Antibody Fv variants against a halobacterial ArsR-family regulator

The binder covered a surface of helices, strands and connecting loops on the target, an ArsR-family transcriptional regulator with a helix-turn-helix domain from Halobacteria. Every structure here was predicted, and every binding outcome was inferred from those models rather than measured.

Target sequence: MMSLIGDTKLNILLRLREEPTHGYELAQELNISSGYVYQHLDELQEEGMIAVEESESEGRQRTFYRLTENGEMLLEALGE

Starting Fv: VH: QITLKESGPTLVKPTQTLTLTCTFSGFSLDTPFVGVSWIRQPPGKALEWLALIPYNGSDDNNPSLKSRLTVTKDTSKNQVVLTMTNMDPVDTATYYCARLDGDNEFDYWGQGTLVTVSS VL: DIQMTQSPSSLSTSVGDRVTITCRASQGIFKMLAWYQQKPGKAPKLLIYEASYLESGVASRFSGSGSGTDFTFTISSLQPEDVATYFCQQAFGPPSTFGQGTKLEIK

This is the structural model for those sequences.
């Protein structure tokens, strides 16, 4: 059975359940382009399933994402 | 202070193998989300991305250059090495190494080294 | 490969003028676009990342906008030190690709 939310979004949510991380690491771990990762992150954030965690560093802004309570509830509803 | 510097031969004959070394300081390739890329610019032309070597894995090479490229790292020396086989006059370019931090944008660049391929 | 097409190829204008350069991608790249400044004999300098974010230490007269396929880079008031070639770069996926550049000169 294909995932109701799509495999890429599901894998992002499952990875963020483990710990917050940056989109670059998600792209590397999931073996997909950074562009597709950030597009999915934008959609998941707009849906309220993930949120930006404070991401301050010297030189460059680094955005970390975390799973929200709604994101966790979605995973549970999907049988995860 | 973050710096990168390219070194290697500036004149190469057609068919020879080019080896360039990027030596950097102020960061380590063991740092999460960091990578080093090789990028070249033929005289008067657009930049062309050649390869990426990330902190945690397999290098990624521009498929248009097929199997001519090898990129390796020596994290203990803060070095990345580009090897490019079967050089041709069309490969004449300024070769840069550049750092990315996270998002495939290159925030620090070496000064570049002009490599001329001529018989 | 994703092609990046810049317009115009060159531009000559006056100090204090507003400068606009456009970049078009051959497919949607979301917001994954950067802008660079390159002066003769020098390496590129990152100005804008993710289409609209200003890199630290870059003057506020530089800005960027756009999403999808159409992107704009703006200098609100041209200064003499802004004479350079400007490039866009897609960071959406490998191979990363660059626009051909826009050479900016002062009349």
């Amino acid at each position: 059975m294909m995932s109701l939310i799509g495999d890429t979004k599901l894998n992002i949510l499952l990875r963020l359940r483990e710990e917050p991380t940056h989109g670059y690491e998600l792209a590397q771990e999931l073996n997909i382009s950074s562009g597709y990762v950030y597009q999915h992150l934008d959609e998941l954030q707009e849906e309220g399933m993930i949120a930006v965690e404070e991401s301050e560093s010297e030189g460059r802004q680094r955005t970390f994402y975390r799973l929200t309570e709604n994101g966790e509830m979605l995973l549970e509803a999907l049988g995860e | 202070q973050i710096t990168l510097k390219e070194s290697g031969p500036t004149l190469v004959k057609p068919t020879q193998t080019l080896t360039l070394t990027c030596t950097f300081s102020g960061f380590s390739l063991d740092t999460p989300f960091v990578g080093v890329s090789w990028i070249r610019q033929p005289p008067g032309k657009a930049l062309e991305w050649l390869a990426l070597i990330p902190y945690n894995g397999s290098d990624d090479n521009n498929p248009s250059l097929k199997s001519r490229l090898t990129v390796t790292k020596d994290t203990s020396k803060n070095q990345v090495v580009l090897t490019m086989t079967n050089m041709d006059p069309v490969d004449t370019a300024t070769y840069y190494c550049a750092r990315l931090d996270g998002d495939n944008e290159f925030d620090y660049w070496g000064q570049g080294t002009l490599v001329t391929v001529s018989s | 490969d994703i092609q990046m097409t810049q317009s115009p190829s060159s531009l000559s204008t006056s100090v204090g003028d507003r400068v606009t350069i456009t970049c078009r991608a051959s497919q949607g790249i979301f917001k994954m676009l950067a802008w660079y400044q390159q002066k003769p004999g020098k390496a590129p300098k990152l100005l804008i990342y993710e289409a609209s974010y200003l890199e630290s230490g870059v003057a506020s007269r530089f800005s960027g906008s756009g999403s999808g396929t159409d992107f704009t880079f703006t200098i609100s008031s041209l200064q003499p030190e802004d004479v350079a070639t400007y490039f866009c770069q897609q960071a959406f996926g490998p191979p990363s690709t660059f626009g051909q550049g826009t050479k900016l000169e002062i009349k």

Binder residues carry a VH or VL label, and unlabelled residues belong to the target. Numbering is sequential along each chain. At the start, VH F33 lay against helical Y24 and E25, VL F30 covered Y38, Q39 and D42, and acidic binder residues paired with R60 and R62 on a strand. Replacements were carried forward only when a design became the running best.

1. VH D103I, in CDR-H3, left predicted affinity about the same as at the start. The aspartate had hydrogen-bonded to Y38, whereas isoleucine rested against it, apparently an even trade of polar for nonpolar contact.

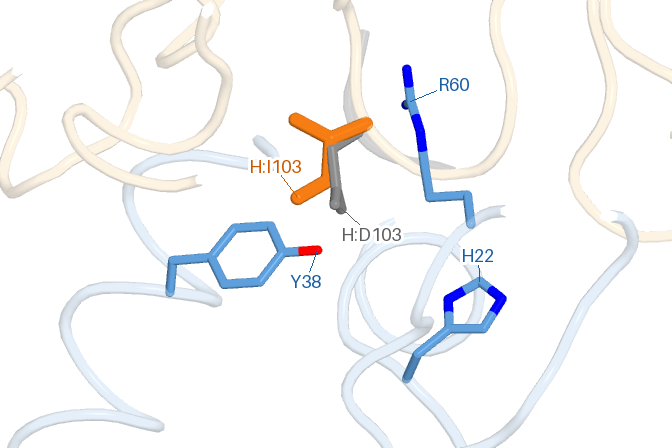
VH D103I with H22, Y38 and R60, showing the old side chain in gray, the new one in orange and target residues in blue. The close-ups each come from a single predicted structure, whose polar contacts are dashed; the description keeps to bonds found in a majority of the models.

2. VH D103G greatly increased predicted affinity and became the running best. Glycine gave up the Y38 hydrogen bond and only grazed Y24 and R62, and the pose shifted. VH F33 exchanged H22 and F64 for Q28, while VH D101 traded its R62 salt bridge for a backbone hydrogen bond. Since isoleucine had made no difference, glycine's small size or flexibility probably mattered more than removing the charge.

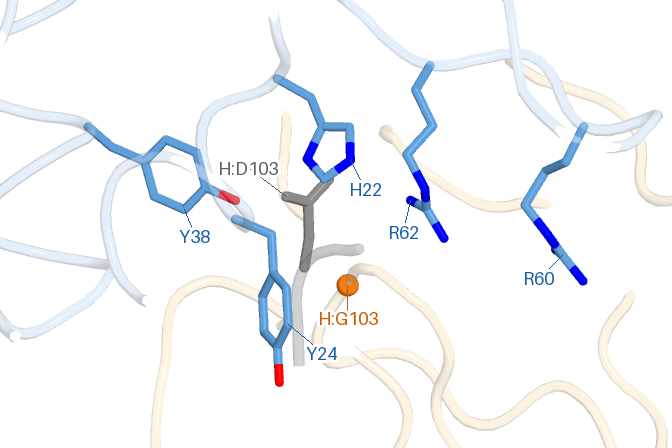
VH D103G with H22, Y24, Y38, R60 and R62.

3. VH N56D + VH D101A was computed to be unfavorable. In CDR-H2, VH position 56 stayed at the fringe of Q28. In CDR-H3, alanine removed a negative charge near E58 and kept the backbone bond to R62, but VH N104 lost its hydrogen bond to S34. Neither replacement could be blamed separately.

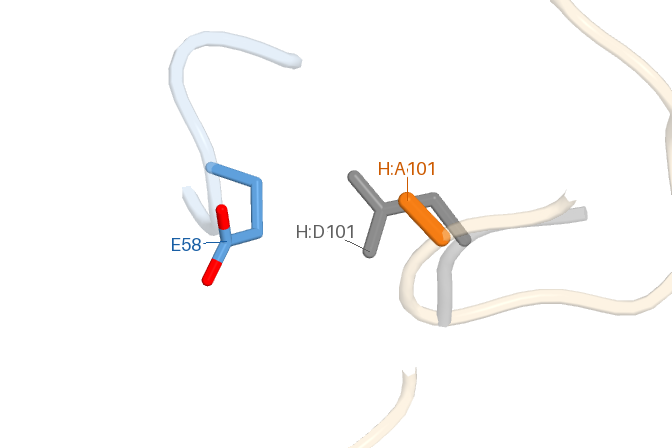
VH D101A with target E58.

4. VL F30V + VL E50D sharply decreased predicted affinity. Valine in CDR-L1 scarcely reached the helix where phenylalanine had covered Y38, Q39 and D42. Aspartate in CDR-L2 kept the charge but lost glutamate's salt bridge to R62 and hydrogen bonds to T63. Both side chains seemed too short, though their costs could not be separated.

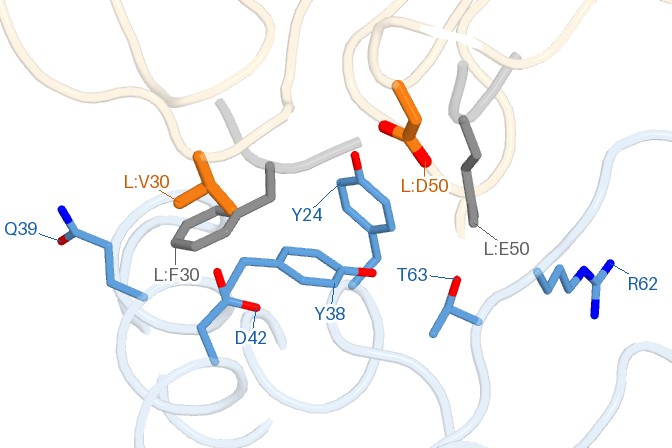
VL F30V + VL E50D with Y24, Y38, Q39, D42, R62 and T63.

5. VH N104S, in CDR-H3, was expected to hurt binding badly. Asparagine had leaned on Y24 and hydrogen-bonded to S34. Serine hardly met either, and VL F92 also lost its backbone bond to S34. A shorter polar group apparently could not span the two target residues.

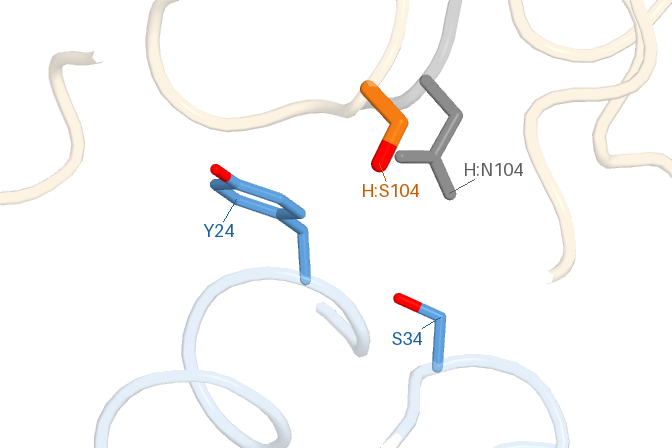
VH N104S with Y24 and S34.

6. VH Y55H + VH D101S was computed to be roughly neutral. The CDR-H2 tyrosine had only brushed Q28, so little was lost when histidine made no lasting contact. Serine kept the backbone bond to R62 and removed the charge near E58, while the bond from VL F92 to S34 disappeared.

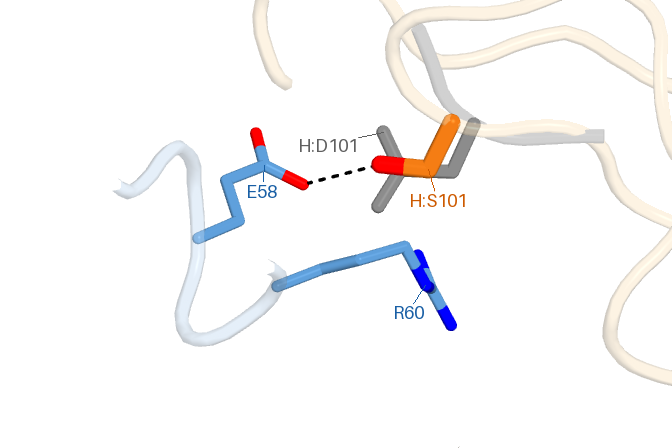
VH D101S with E58 and R60.

7. With VH G102I, predicted affinity decreased steeply. This CDR-H3 glycine had bonded to R62 through its backbone. Isoleucine lay against H22 and R62 but lost that bond, and contacts from VH F33 to Q28 and VL Y49 to Q61 went too. The branched side chain probably disturbed the loop's close fit.

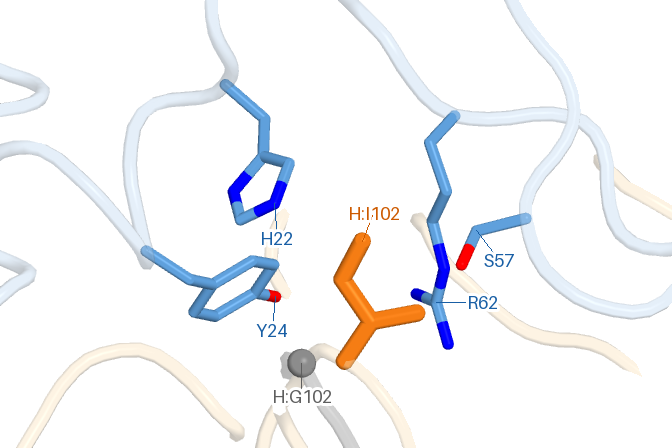
VH G102I with H22, Y24, S57 and R62.

8. VH F33E + VH G102R was computed to be strongly unfavorable. In CDR-H1, glutamate made hydrogen bonds involving the backbone at E25 and Q28, but it gave up the ring's contact with Y24 and put a negative charge beside E25. Arginine reached S57 and retained the backbone bond to R62. Repulsion, lost aromatic contact and added bulk in CDR-H3 could each have contributed.

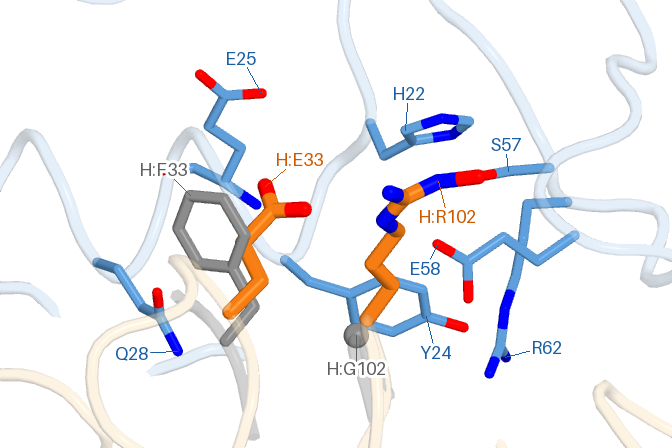
VH F33E + VH G102R with Y24, E25, Q28, S57 and R62.

9. VH F33W + VL F30L brought a large decrease in predicted affinity. Tryptophan met H22 and E25 but left Y24 and Q28, and leucine held Y38 without reaching Q39 or D42. The salt bridge from VL E50 to R62 also broke. Both replacements were hydrophobic, which suggested that shape mattered at one or both sites.

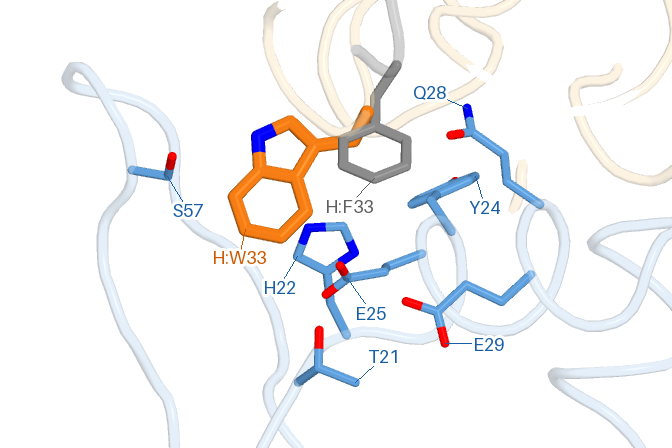
VH F33W with H22, Y24, E25, Q28 and E29.

10. VL E50L was expected to hurt considerably. Leucine had no way to reproduce glutamate's salt bridge to R62 or its hydrogen bonds to the side chain and backbone of T63. That loss was a plausible cause, but the variant could not be placed reliably on the target, so its contacts remained unknown.

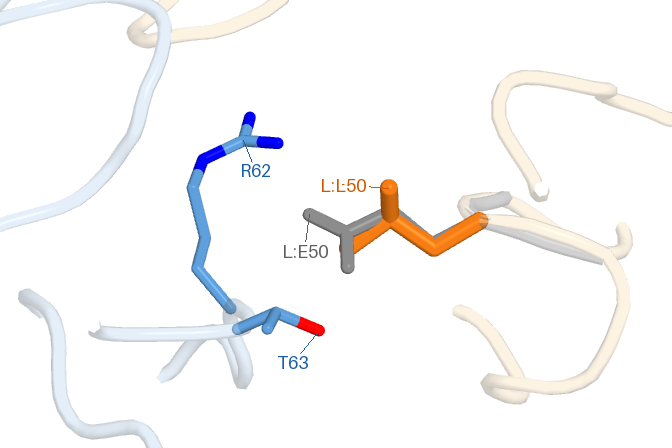
VL E50L laid onto the earlier design's pose, with R62 and T63.

11. For VL Y53R, in CDR-L2, the computed effect was highly unfavorable. Tyrosine had lain along Q61 and R62 and hydrogen-bonded to T63, whereas arginine only skimmed Q61. The pose moved, and VH G102 lost its backbone bond to R62. A flat ring with a hydroxyl probably suited this arginine-bearing strand better than another positive charge.

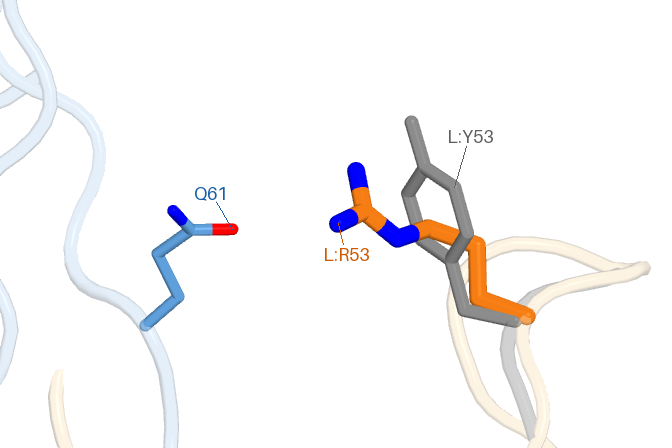
VL Y53R with Q61, the old binder laid onto the new pose.

12. VH D101Q + VL F92L increased predicted affinity, and both joined VH D103G in the running best. Glutamine kept the backbone bond to R62 and settled against E58 without aspartate's like charge. Leucine in CDR-L3 still covered G35 and Y38, though the backbone bond to S34 was lost. Relief of repulsion may have helped, but designs 3 and 6 had also removed that charge without a net gain, and neither replacement was tested alone.

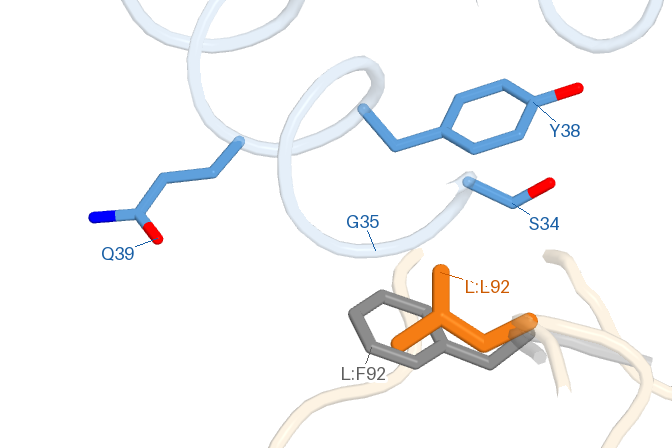
VL F92L with S34, G35, Y38 and Q39.

13. VH N56S + VL Y53L was expected to hurt. Serine lost only a marginal contact with Q28. Leucine kept Q61 but gave up tyrosine's contacts with E54 and R62 and its hydrogen bond to T63. Together with design 11, this pointed to the tyrosine as the likelier loss.

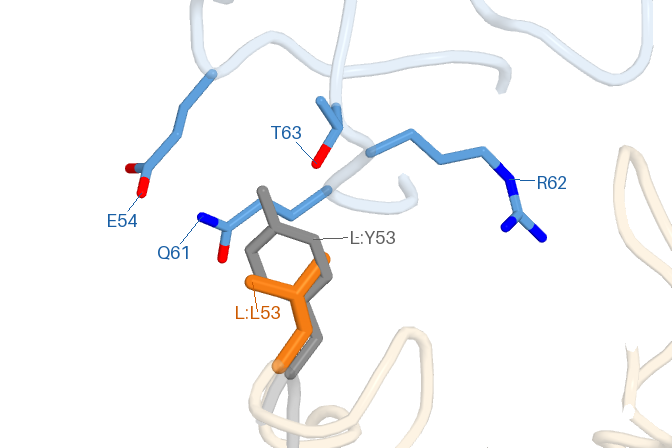
VL Y53L with E54, Q61, R62 and T63.

14. VL G93D was computed to be favorable and was added to the running best. The CDR-L3 glycine had made no stable contact. Aspartate nestled against S33 and S34 and hydrogen-bonded to the backbone of S34 and G35. These residues begin a helix, where exposed amide groups typically suit a carboxylate, which probably explained the gain. VL L92 also bonded to S34 through its backbone, VL F30 reached G35, and VH Q101 bonded to R60.

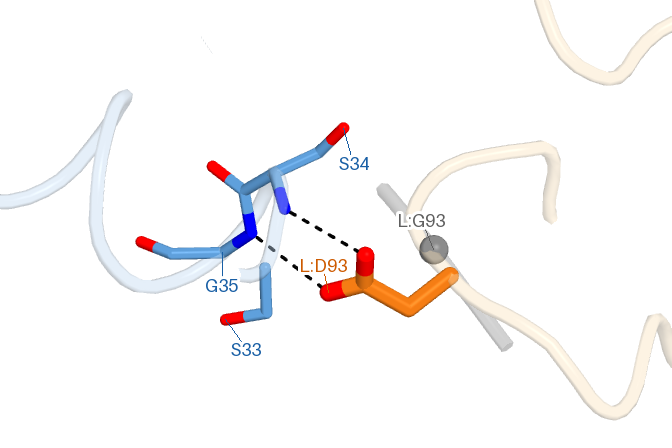
VL G93D with S33, S34 and G35.

15. With VH G103N + VL Y49D, predicted affinity decreased greatly. Asparagine restored a side chain where glycine had been favored. Aspartate displaced a framework tyrosine that had rested on R60 and Q61 and bonded to the Q61 backbone. No trustworthy pose emerged, so the contacts could not show which change was responsible.

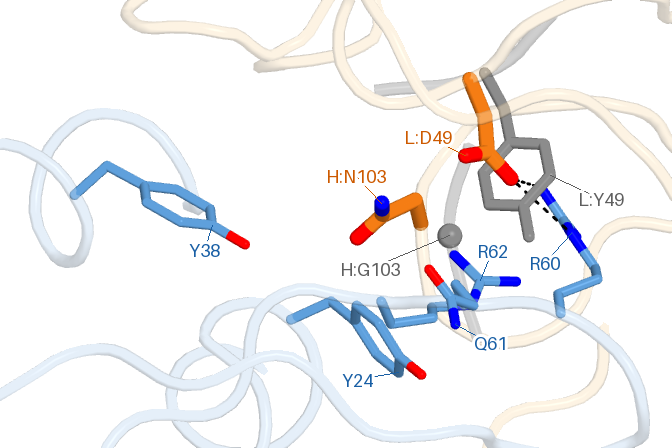
VH G103N + VL Y49D with Y24, Y38, R60, Q61 and R62.

16. VH G102Q + VL E50N was expected to hurt severely. Glutamine kept the backbone bond to R62 and reached S57, but lost glycine's bond to H22. Asparagine retained none of glutamate's interactions with H22, R62 and T63. The result fitted the earlier losses at both positions without separating them.

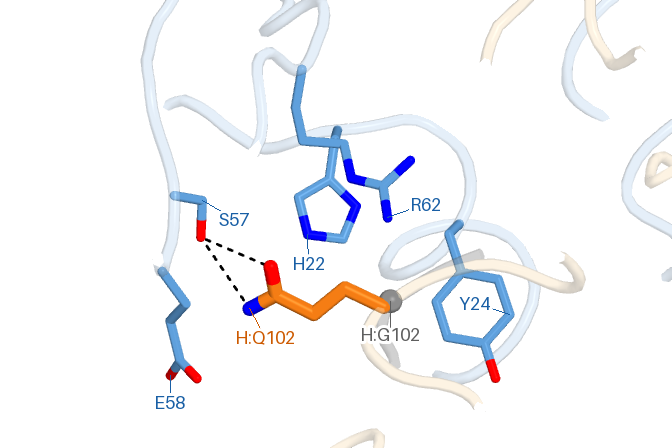
VH G102Q with H22, Y24, S57, E58 and R62.

17. VL F30Y made little difference to predicted affinity, and the running best stood. Tyrosine kept Y38 and D42 while dropping G35 and Q39, suggesting that an aromatic ring over the first pair was enough.

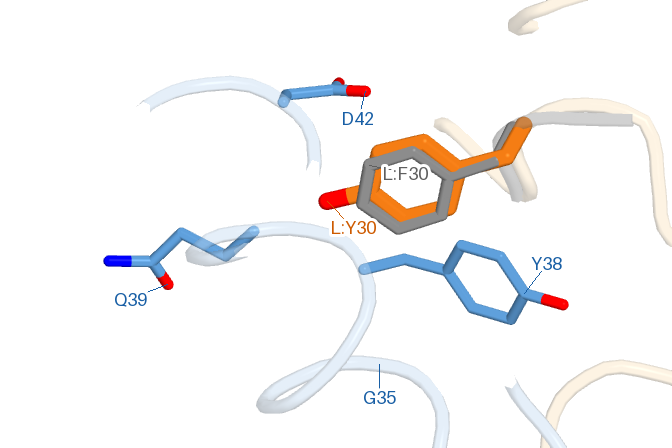
VL F30Y with G35, Y38, Q39 and D42.

The overall best was design 14, carrying VH D101Q + VH D103G + VL F92L + VL G93D. Its predicted affinity was far above that of the start, and its interface was modelled with confidence.

Final Fv: VH: QITLKESGPTLVKPTQTLTLTCTFSGFSLDTPFVGVSWIRQPPGKALEWLALIPYNGSDDNNPSLKSRLTVTKDTSKNQVVLTMTNMDPVDTATYYCARLQGGNEFDYWGQGTLVTVSS VL: DIQMTQSPSSLSTSVGDRVTITCRASQGIFKMLAWYQQKPGKAPKLLIYEASYLESGVASRFSGSGSGTDFTFTISSLQPEDVATYFCQQALDPPSTFGQGTKLEIK

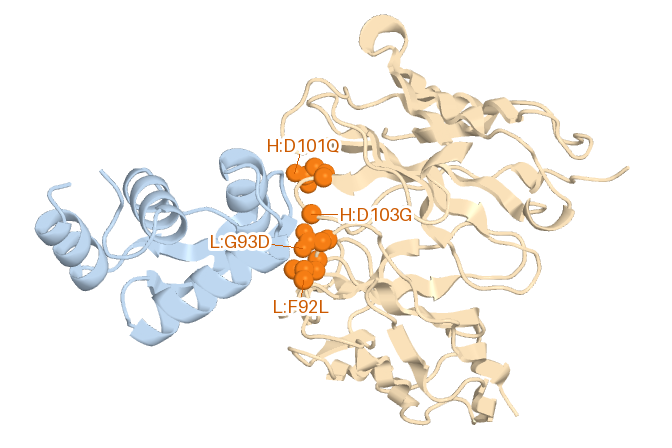
The final complex, with the target in pale blue, the binder in pale orange and side chains that differ from the start as orange spheres.

Along the strand from R60 to T63, the predictions favored acidic and aromatic partners, most clearly a full-length glutamate at VL 50 and a tyrosine at VL 53. VL Y49 and salt bridges from VH E105, VH D107 and VL E55 completed that patch, though none was tested alone. In CDR-H3, they favored glycines at VH 102 and 103 and asparagine at VH 104, beside Y24.

On the helices, the models favored phenylalanine or tyrosine at VL 30 and an aspartate at VL 93 facing the backbone of S34 and G35. Support for phenylalanine at VH 33, glutamine at VH 101 and leucine at VL 92 came only from paired replacements. The predictions argued against adding bulk at the two glycines, shortening side chains that reached polar partners, or swapping the strand's partners for aliphatic or positively charged residues.